User: The target is a DUF38 domain-containing protein from Caenorhabditis nigoni.

Target sequence: MDSRKLEELDFHGLQKVLDFSEISKMDQWKSAKTLQISNFVKNVPVESLIHFNLIKMELFEVSLEMILSLKEAFLRSPHMMNYEINYRKSDAEEHLVELFGEDFELESLWYFGIPGNLENVILFGFFSNFIVFERISRNMVPIGARIL

Starting antibody Fv, numbered sequentially along each chain: VH: QVQLPESGPRLVKPSETLSLTCSVSGESITKTGYTWTWIRQHPGKGLEWIGNIVENRPTLYSPSLKTRLTISIDTSKNQFYLRLNSATAADTAVYYCARLPRYTTESGKEISGMDVWGQGTTVTVSS VL: DIVMTQSPLSLPVTPGEPASISCRSSQSVINGRKKNVLDWYLQKPGQSPQLLIYLASNRASGVPDRFSGSGSGTYFTLKISRVEAEDVGVYYCMQNKLGSITFGQGTKVEIK

The predicted pose of the binder on its target:
């Protein structure tokens, strides 16, 4: 397992927000397994993230489209383990119950089944300043939770 | 009848760790549909939320305390805990634990609100 | 963070008269299930807080019907139809829209 991490990036005297499409072309970006960035990043295509096992990053905005893309990527890509994404703005909340149904115990949590997989599920959480996607063992799913 | 006594040292020296225990009596801490909460109240001031814990779910922390704060749970002891590192005089407060139900009744009525509170314990951070 | 602002901060009352406390949030407290996640608590002198109203308008168990809550989105009101001496204390509104809880600064209700 490659445990390399990208360190914090700070662009004083430049744009406060880094264009993600330029960073994603770097060799270091493509080869890393773990990403940790504290700067705001824009123009984030999900395709540039899905090779990482672990992500902790901050985006200015998390859209519903990005959430749906991450969900589908987690379902297809078993190496994606835990993505924690802080955000300052999102309008996705008002759509999630309509799309995913009732959240587990009213806490903005949903569990998604992985077709043909008896060992794991995908946990999705939507909180006031971050979202989380996590691959967890089925044994960790609470009694009474729906697996979608 | 559910009760939530808080316990721990009442005097903490600056820079040390403030550690408190909430003991849940009258029901299991794993009972479905409940969240376990820490709140504090500075002398002469209002209520401040510290954090929430439920077994096997992401723990939620107040942003202002998150870098110093750990909340944990021990279901075999029916207890949950607060650790606040690097204590200062500004952490002097009455500390409460509380229960927050989050479920829907059979008739579809959503239940919420911190319905059981501990009696509170005063912690003083002083030399 | 959603900032909760109460008004008034101090409310002297005469027993038997009505009282009203307002709570304004910096953002809507309506969640994805279309519920106003806004609660009201009373802390009587020397006591722990107690729940009065949850989800804007539901009285908690054992709370007298002289207490009522109303409002939606960003503005909420707690009303006491006839204040009694035992109603003195500090009233707090609280939001829990997305699990990051914040309280109003409190309204102290006391007898004139």
């Amino acid at each position: 397992m490659d445990s390399r991490k990208l360190e914090e990036l700070d662009f004083h005297g430049l744009q406060k927000v880094l264009d993600f499409s330029e960073i994603s072309k770097m060799d270091q970006w493509k080869s890393a397994k773990t990403l940790q960035i504290s700067n705001f990043v824009k123009n984030v295509p999900v395709e540039s993230l899905i090779h990482f096992n672990l992500i902790k990053m901050e985006l200015f905005e998390v859209s519903l489209e990005m959430i749906l893309s991450l969900k589908e990527a987690f379902l297809r890509s078993p190496h994606m383990m835990n993505y924690e994404i802080n955000y300052r703005k999102s309008d996705a909340e008002e759509h999630l119950v309509e799309l995913f149904g009732e959240d587990f115990e009213l806490e903005s949590l949903w569990y998604f089944g992985i077709p043909g997989n008896l060992e794991n599920v995908i946990l999705f959480g939507f909180f006031s300043n971050f979202i989380v996607f996590e691959r967890i063992s089925r044994n960790m799913v609470p009694i009474g939770a729906r697996i979608l | 009848q559910v009760q939530l006594p808080e316990s721990g040292p009442r005097l903490v020296k600056p820079s040390e760790t403030l550690s408190l225990t909430c003991s849940v009596s009258g029901e299991s801490i794993t009972k479905t549909g409940y969240t376990w909460t820490w709140i504090r109240q500075h002398p002469g001031k209002g209520l401040e939320w510290i954090g929430n814990i439920v077994e096997n779910r992401p723990t939620l922390y107040s942003p202002s305390l998150k870098t110093r704060l750990t909340i944990s749970i021990d279901t075999s002891k029916n207890q949950f805990y607060l650790r606040l590192n690097s204590a200062t005089a500004a952490d002097t407060a009455v500390y409460y634990c509380a229960r927050l139900p989050r479920y829907t009744t059979e008739s579809g009525k959503e239940i919420s609100g911190m319905d059981v509170w501990g009696q509170g314990t005063t912690v003083t951070v002083s030399s | 963070d959603i900032v909760m602002t109460q008004s008034p901060l101090s409310l002297p009352v005469t027993p038997g008269e009505p009282a009203s406390i307002s709570c304004r949030s910096s953002q809507s407290v309506i969640n994805g299930r279309k519920k106003n996640v806004l609660d009201w608590y009373l802390q009587k002198p020397g006591q722990s807080p107690q729940l009065l109203i949850y989800l804007a308008s539901n009285r908690a168990s054992g709370v007298p019907d002289r207490f009522s809550g109303s409002g939606s989105g960003t503005y909420f009101t707690l009303k006491i139809s006839r204040v009694e001496a035992e109603d003195v204390g500090v009233y707090y509104c609280m939001q829990n829209k997305l699990g990051s809880i914040t309280f109003g600064q409190g309204t102290k209700v006391e007898i004139k």

Reply: All structures and binding effects here are computed predictions, not measurements.

User: The first design combines heavy-chain V54I/S112K with light-chain G32S/R33K. V54 grazes target E107, S112 has no steady contact, G32 grazes target E93 and V97, and R33 engages target D103 and L106. Do these mutations weaken the predicted hold?

Reply: No, the predicted hold becomes firmer, making this the parent sequence. I54 packs against target E107, while K33 stays on target L106 and moves its salt bridge from D103 to E102. S32 makes only glancing contact, and K112 nothing steady. Closer packing and the new charge pairing may both help.

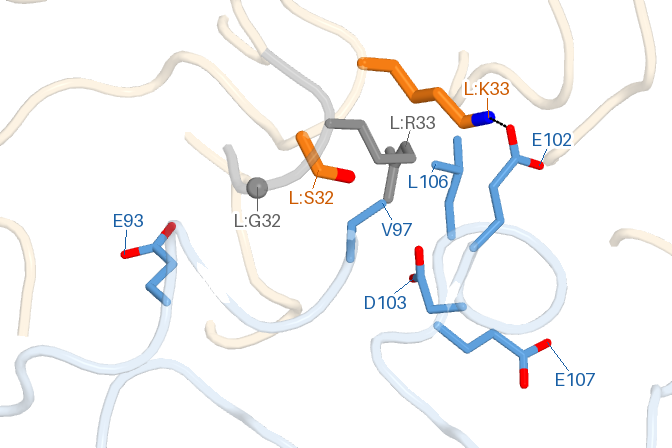
Light-chain R33K/G32S near target V97, E102, D103 and L106, with old side chains gray, new ones orange and target residues blue. In every panel, a dashed line is a polar contact in that particular model; only those that persist from model to model count as bonds in the text.

User: Heavy-chain I54 and N56 rest on target E107 and M140, heavy-chain E110 brushes target L106, and light-chain S100 hydrogen-bonds to target S128. Does heavy-chain I54H/N56I/E110L with light-chain S100L improve predicted binding?

Reply: No, it makes predicted binding far worse. No reliable complex emerges, so the cause is unclear, though leucine cannot make serine's side-chain hydrogen bond.

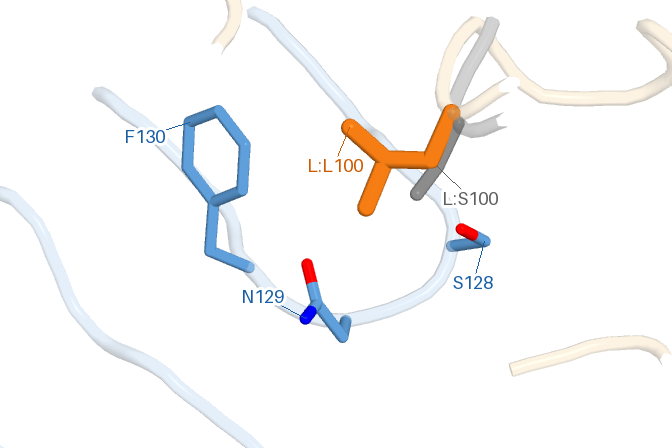
Light-chain S100L beside target S128, N129 and F130.

User: Comment on heavy-chain I54N/K109Y. I54 packs on target E107, and K109, in CDR-H3, lies against target E105 and L106, salt-bridging E105.

Reply: It disfavors binding in the model. N54 has no steady contact, and Y109 keeps the packing but replaces the salt bridge with a hydrogen bond. A neutral side chain may suit this acidic loop less well, though the lost packing at 54 could also matter.

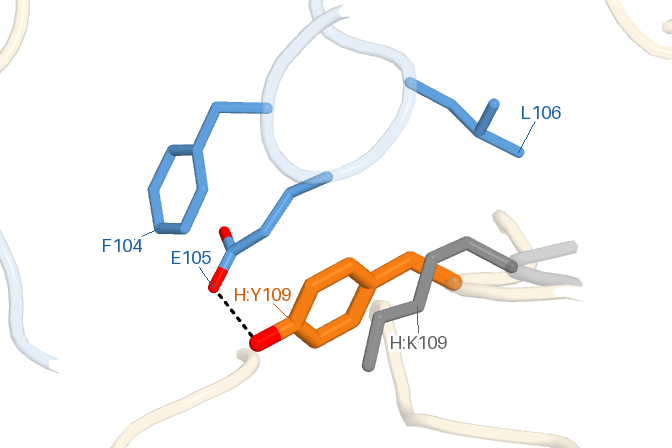
Heavy-chain K109Y beside target F104, E105 and L106.

User: Light-chain S32 skims target V97 and D103, and S100, in CDR-L3, bonds to target S128. What happens to affinity with S32H/S100R?

Reply: Predicted affinity rises, and this becomes the parent sequence. H32 packs on target V97 and D103 and hydrogen-bonds to D103. R100 lies along target S128 and F130 and hydrogen-bonds to N86. Both longer side chains seem to reach surface that serine cannot, so the credit cannot be divided.

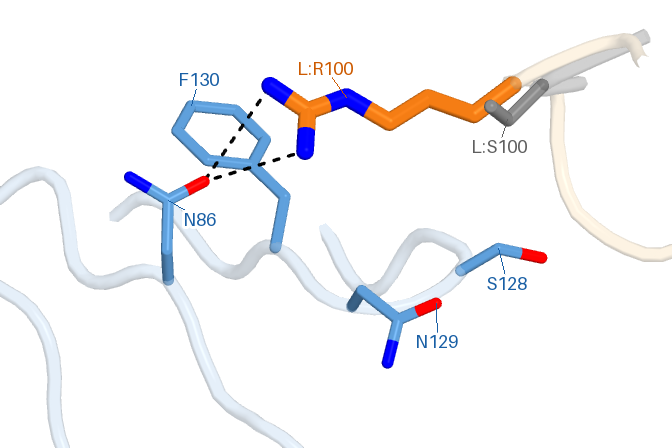
Light-chain S100R among target N86, S128, N129 and F130.

User: Does heavy-chain E110L/I111M with light-chain I30H/H32I loosen the hold? E110 brushes target L106 and I111 packs on it; I30 grazes target E93, and H32 bonds to target D103.

Reply: Yes, the predicted hold is greatly reduced, with no dependable pose. Isoleucine cannot supply histidine's hydrogen bond, which is one possible cause among several.

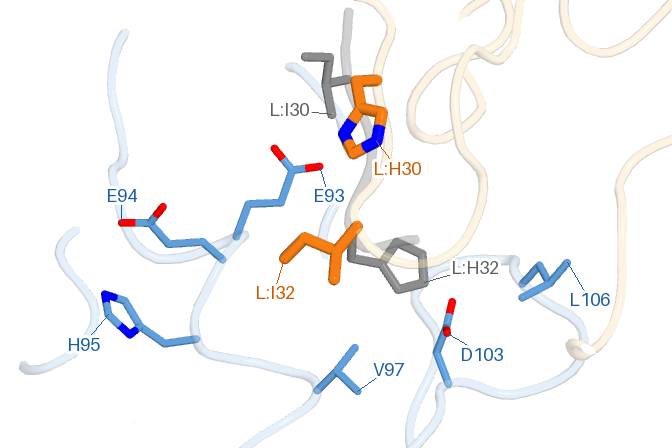
Light-chain H32I/I30H near target E93, V97 and D103.

User: Heavy-chain P58, in CDR-H2, nestles against target L109, L123 and V132. Does P58F improve binding?

Reply: No, predicted binding is far worse, and the model cannot place the antibody confidently. Phenylalanine may be too bulky for this hydrophobic patch, or the loop may need proline's rigidity.

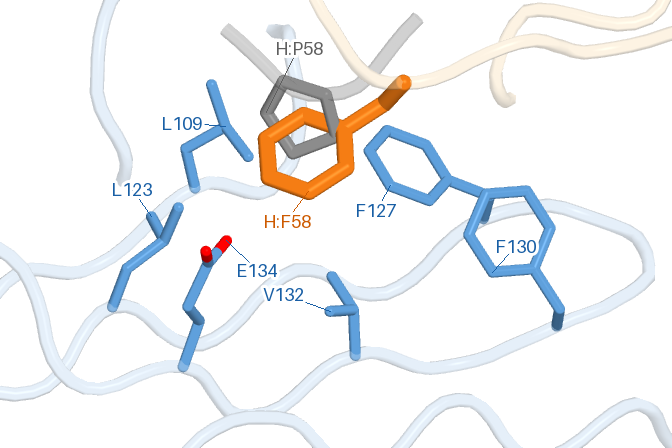
Heavy-chain P58F against target L109, L123 and V132.

User: Does heavy-chain K109R favor or disfavor binding, given the lysine's contacts with target E105 and L106?

Reply: It is predicted to do neither, so the parent sequence stays. Arginine keeps the packing and the salt bridge to target E105, suggesting that either long, positive side chain serves.

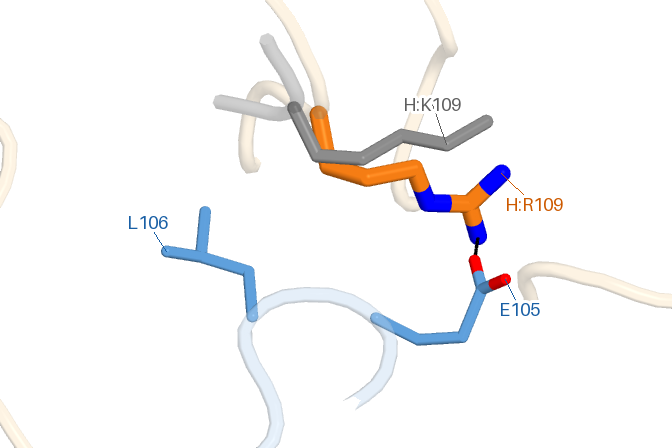
Heavy-chain K109R beside target E105 and L106.

User: What happens to affinity with heavy-chain N56I and light-chain H32R/L98N/R100Y? N56 touches target M140, H32 and R100 bond to target D103 and N86, and L98 sits against target E93, F126, F127 and S128.

Reply: Predicted affinity falls sharply, and no trustworthy pose remains. Polar asparagine probably suits the two phenylalanines poorly, but three other contacts change too.

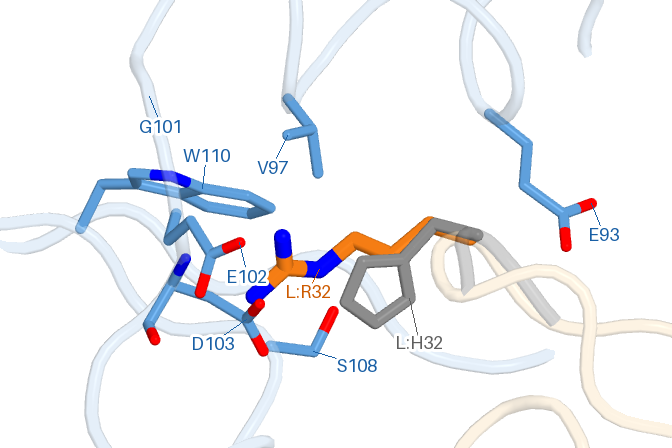
Light-chain H32R, laid onto the parent sequence's pose, near target V97, E102 and D103.

User: Heavy-chain I111 packs on target L106, and light-chain H32 on target V97 and D103. Does pairing I111T with H32G weaken the hold?

Reply: Yes, the modelled hold is much weaker, with no convincing complex. Both mutations shrink a contacting side chain, plausibly removing support from both ends of the target's D103 to L106 stretch.

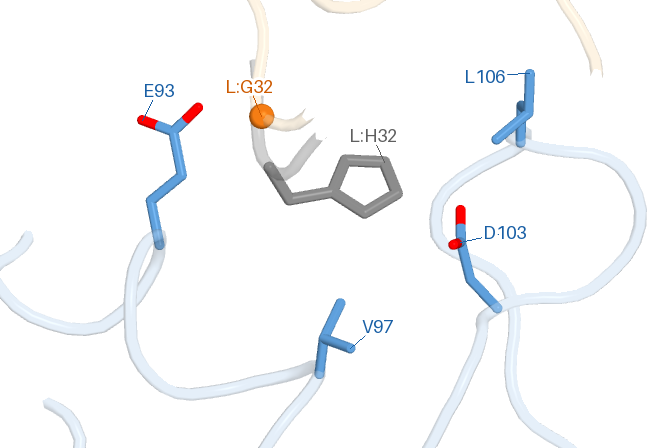
Light-chain H32G near target V97, D103 and L106.

User: Does heavy-chain R57Y with light-chain Q27L/K97Y/L98F improve binding? R57 and K97 salt-bridge target E107 and E93, Q27 skims target R88 and N129, and L98 meets target F126 and F127.

Reply: No, predicted binding is much worse, and the placement is uncertain. Tyrosines cannot preserve either salt bridge, and the added aromatic bulk may crowd the interface.

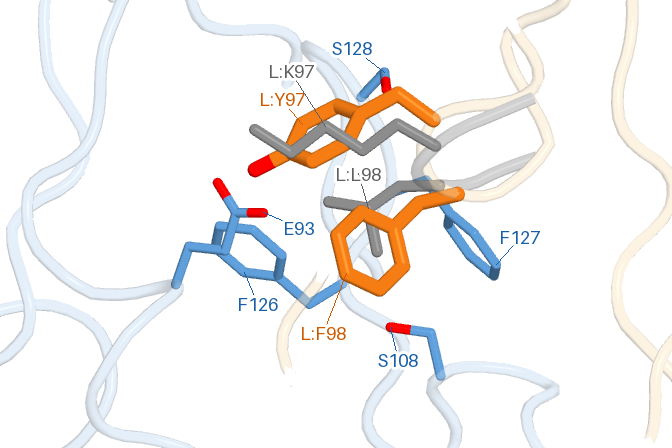
Light-chain L98F/K97Y, laid onto the parent sequence's pose, near target E93, F126 and F127.

User: Comment on heavy-chain T32S/R102I/K109E with light-chain K33R. T32 grazes target E105, R102 salt-bridges target E107 and bonds to E105's backbone, and K109 and K33 pair with target E105 and E102.

Reply: It strongly disfavors predicted binding, leaving no credible pose. CDR-H3 loses two positive charges and gains a negative one facing an acidic loop, so repulsion is a likely contributor.

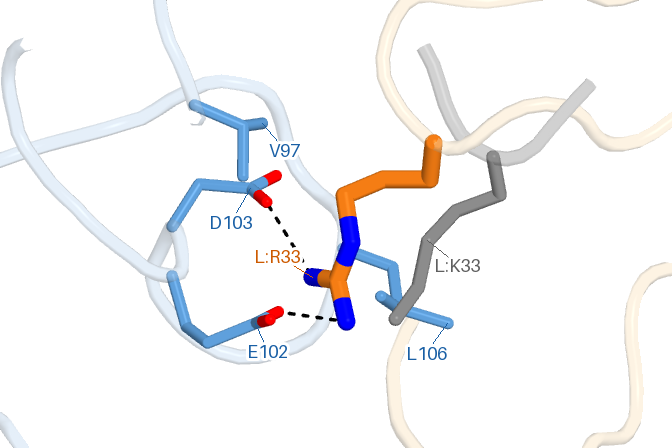
Light-chain K33R near target E102, D103 and L106.

User: Heavy-chain R57 engages target E107, L109 and P142, while E110 brushes target L106. Light-chain Q27 skims target R88 and N129, and R100 reaches target N86. How does affinity respond to heavy-chain R57T/E110P with light-chain Q27D/R100Y?

Reply: Predicted affinity drops steeply, without a reliable complex. Losing both arginines could be responsible, or proline could distort CDR-H3.

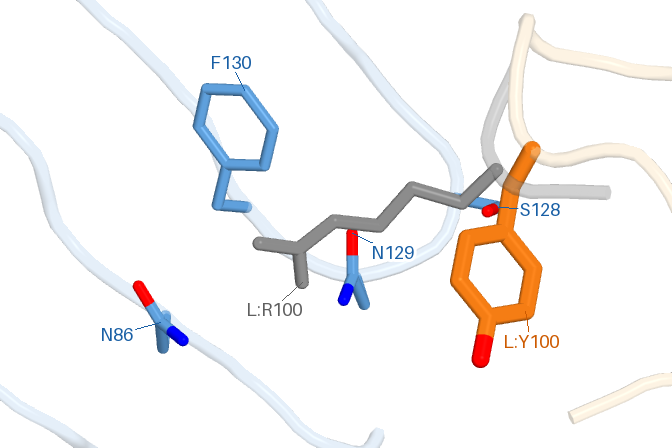
Light-chain R100Y near target N86, S128 and F130.

User: Does heavy-chain I54V/K109E with light-chain H32G/R100S reduce the hold? The current residues contact target E107, E105, D103 and N86, respectively.

Reply: Yes, the predicted hold is far weaker, although a pose persists. V54 and G32 barely reach the target, E109 trades the salt bridge for a bond to target E105's backbone, and S100 bonds to target S128 instead of N86. Light-chain D1 and L98 also lose backbone hydrogen bonds. A few new contacts elsewhere apparently cannot offset the shorter side chains and reversed charge.

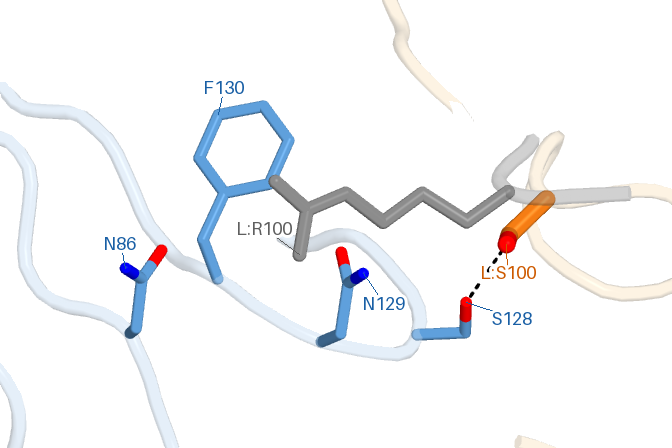
Light-chain R100S near target N86, S128 and F130.

User: Heavy-chain R102 packs on and salt-bridges target E107, and hydrogen-bonds to the backbone of target E105. Does R102K improve binding?

Reply: Yes, predicted binding improves, giving a new parent sequence. Lysine keeps the salt bridge and packs on target E105 without the backbone bond, while light-chain H32 loses its packing on target D103. The slimmer side chain may fit better, but the contacts do not clearly explain the gain.

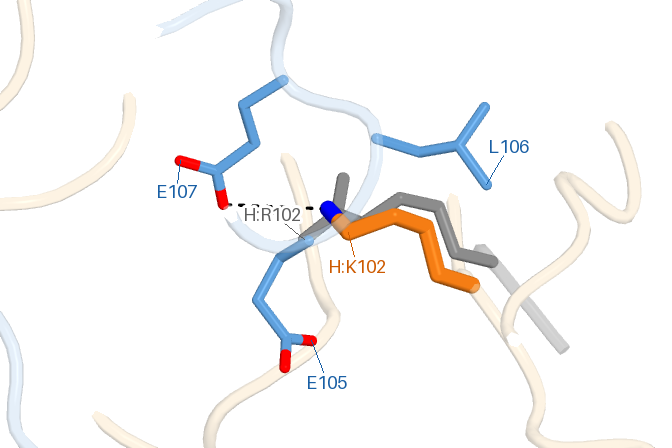
Heavy-chain R102K beside target E105, L106 and E107.

User: Heavy-chain I54 now only grazes target E107, and T59 has no steady contact. Does I54V/T59N favor or disfavor binding?

Reply: It disfavors predicted binding and is not kept. V54 loses steady contact, and N59 just brushes target F130. Such small changes explain little, though CDR-H2 shape might be affected.

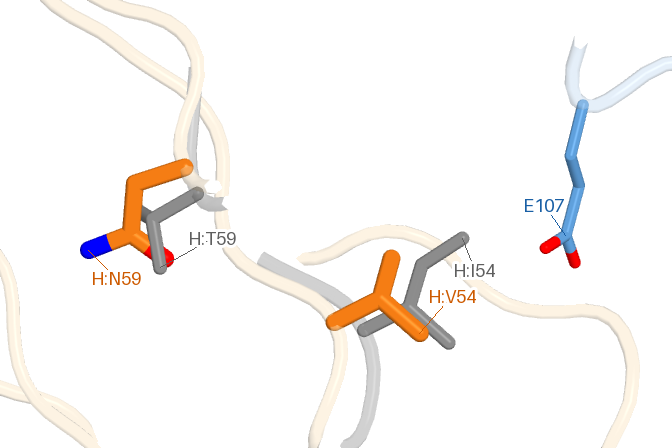
Heavy-chain I54V/T59N with target E107.

User: Which design is best overall, and what does this target want?

Reply: The best carries heavy-chain V54I/R102K/S112K and light-chain G32H/R33K/S100R. It is predicted to bind far better than the start, with a moderately confident interface.

Final sequence: VH: QVQLPESGPRLVKPSETLSLTCSVSGESITKTGYTWTWIRQHPGKGLEWIGNIIENRPTLYSPSLKTRLTISIDTSKNQFYLRLNSATAADTAVYYCARLPKYTTESGKEIKGMDVWGQGTTVTVSS VL: DIVMTQSPLSLPVTPGEPASISCRSSQSVINHKKKNVLDWYLQKPGQSPQLLIYLASNRASGVPDRFSGSGSGTYFTLKISRVEAEDVGVYYCMQNKLGRITFGQGTKVEIK

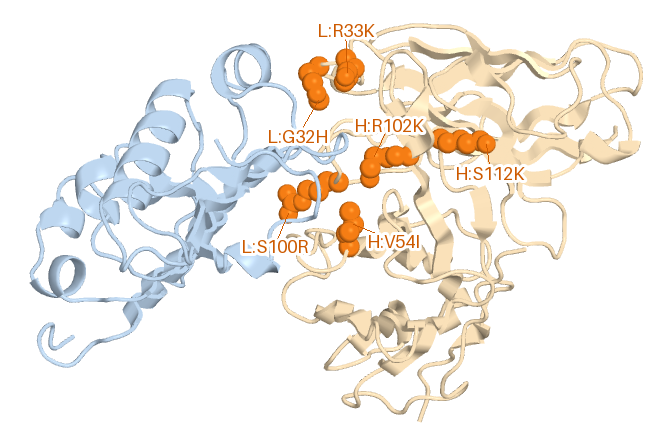
The whole final complex, target pale blue and binder pale orange, with side chains that differ from the start as orange spheres.

The predictions favor positive side chains facing the target's glutamates: heavy-chain R57 and K102 at E107, heavy-chain lysine or arginine 109 at E105, and light-chain K33 and K97 at E102 and E93.

They also favor nonaromatic hydrophobic contacts: heavy-chain P58 on target L109, L123 and V132, L60 on target F127 and F130, I111 on target L106, and light-chain L98 on target F126 and F127. Light-chain H32 and R100 add packing and hydrogen bonds to target D103 and N86, and isoleucine is the preferred choice so far at heavy-chain 54.

The predictions argue against phenylalanine at heavy-chain 58. They also discourage removing or reversing those positive charges and shortening light-chain 32 or 100, though that evidence comes from combined mutations.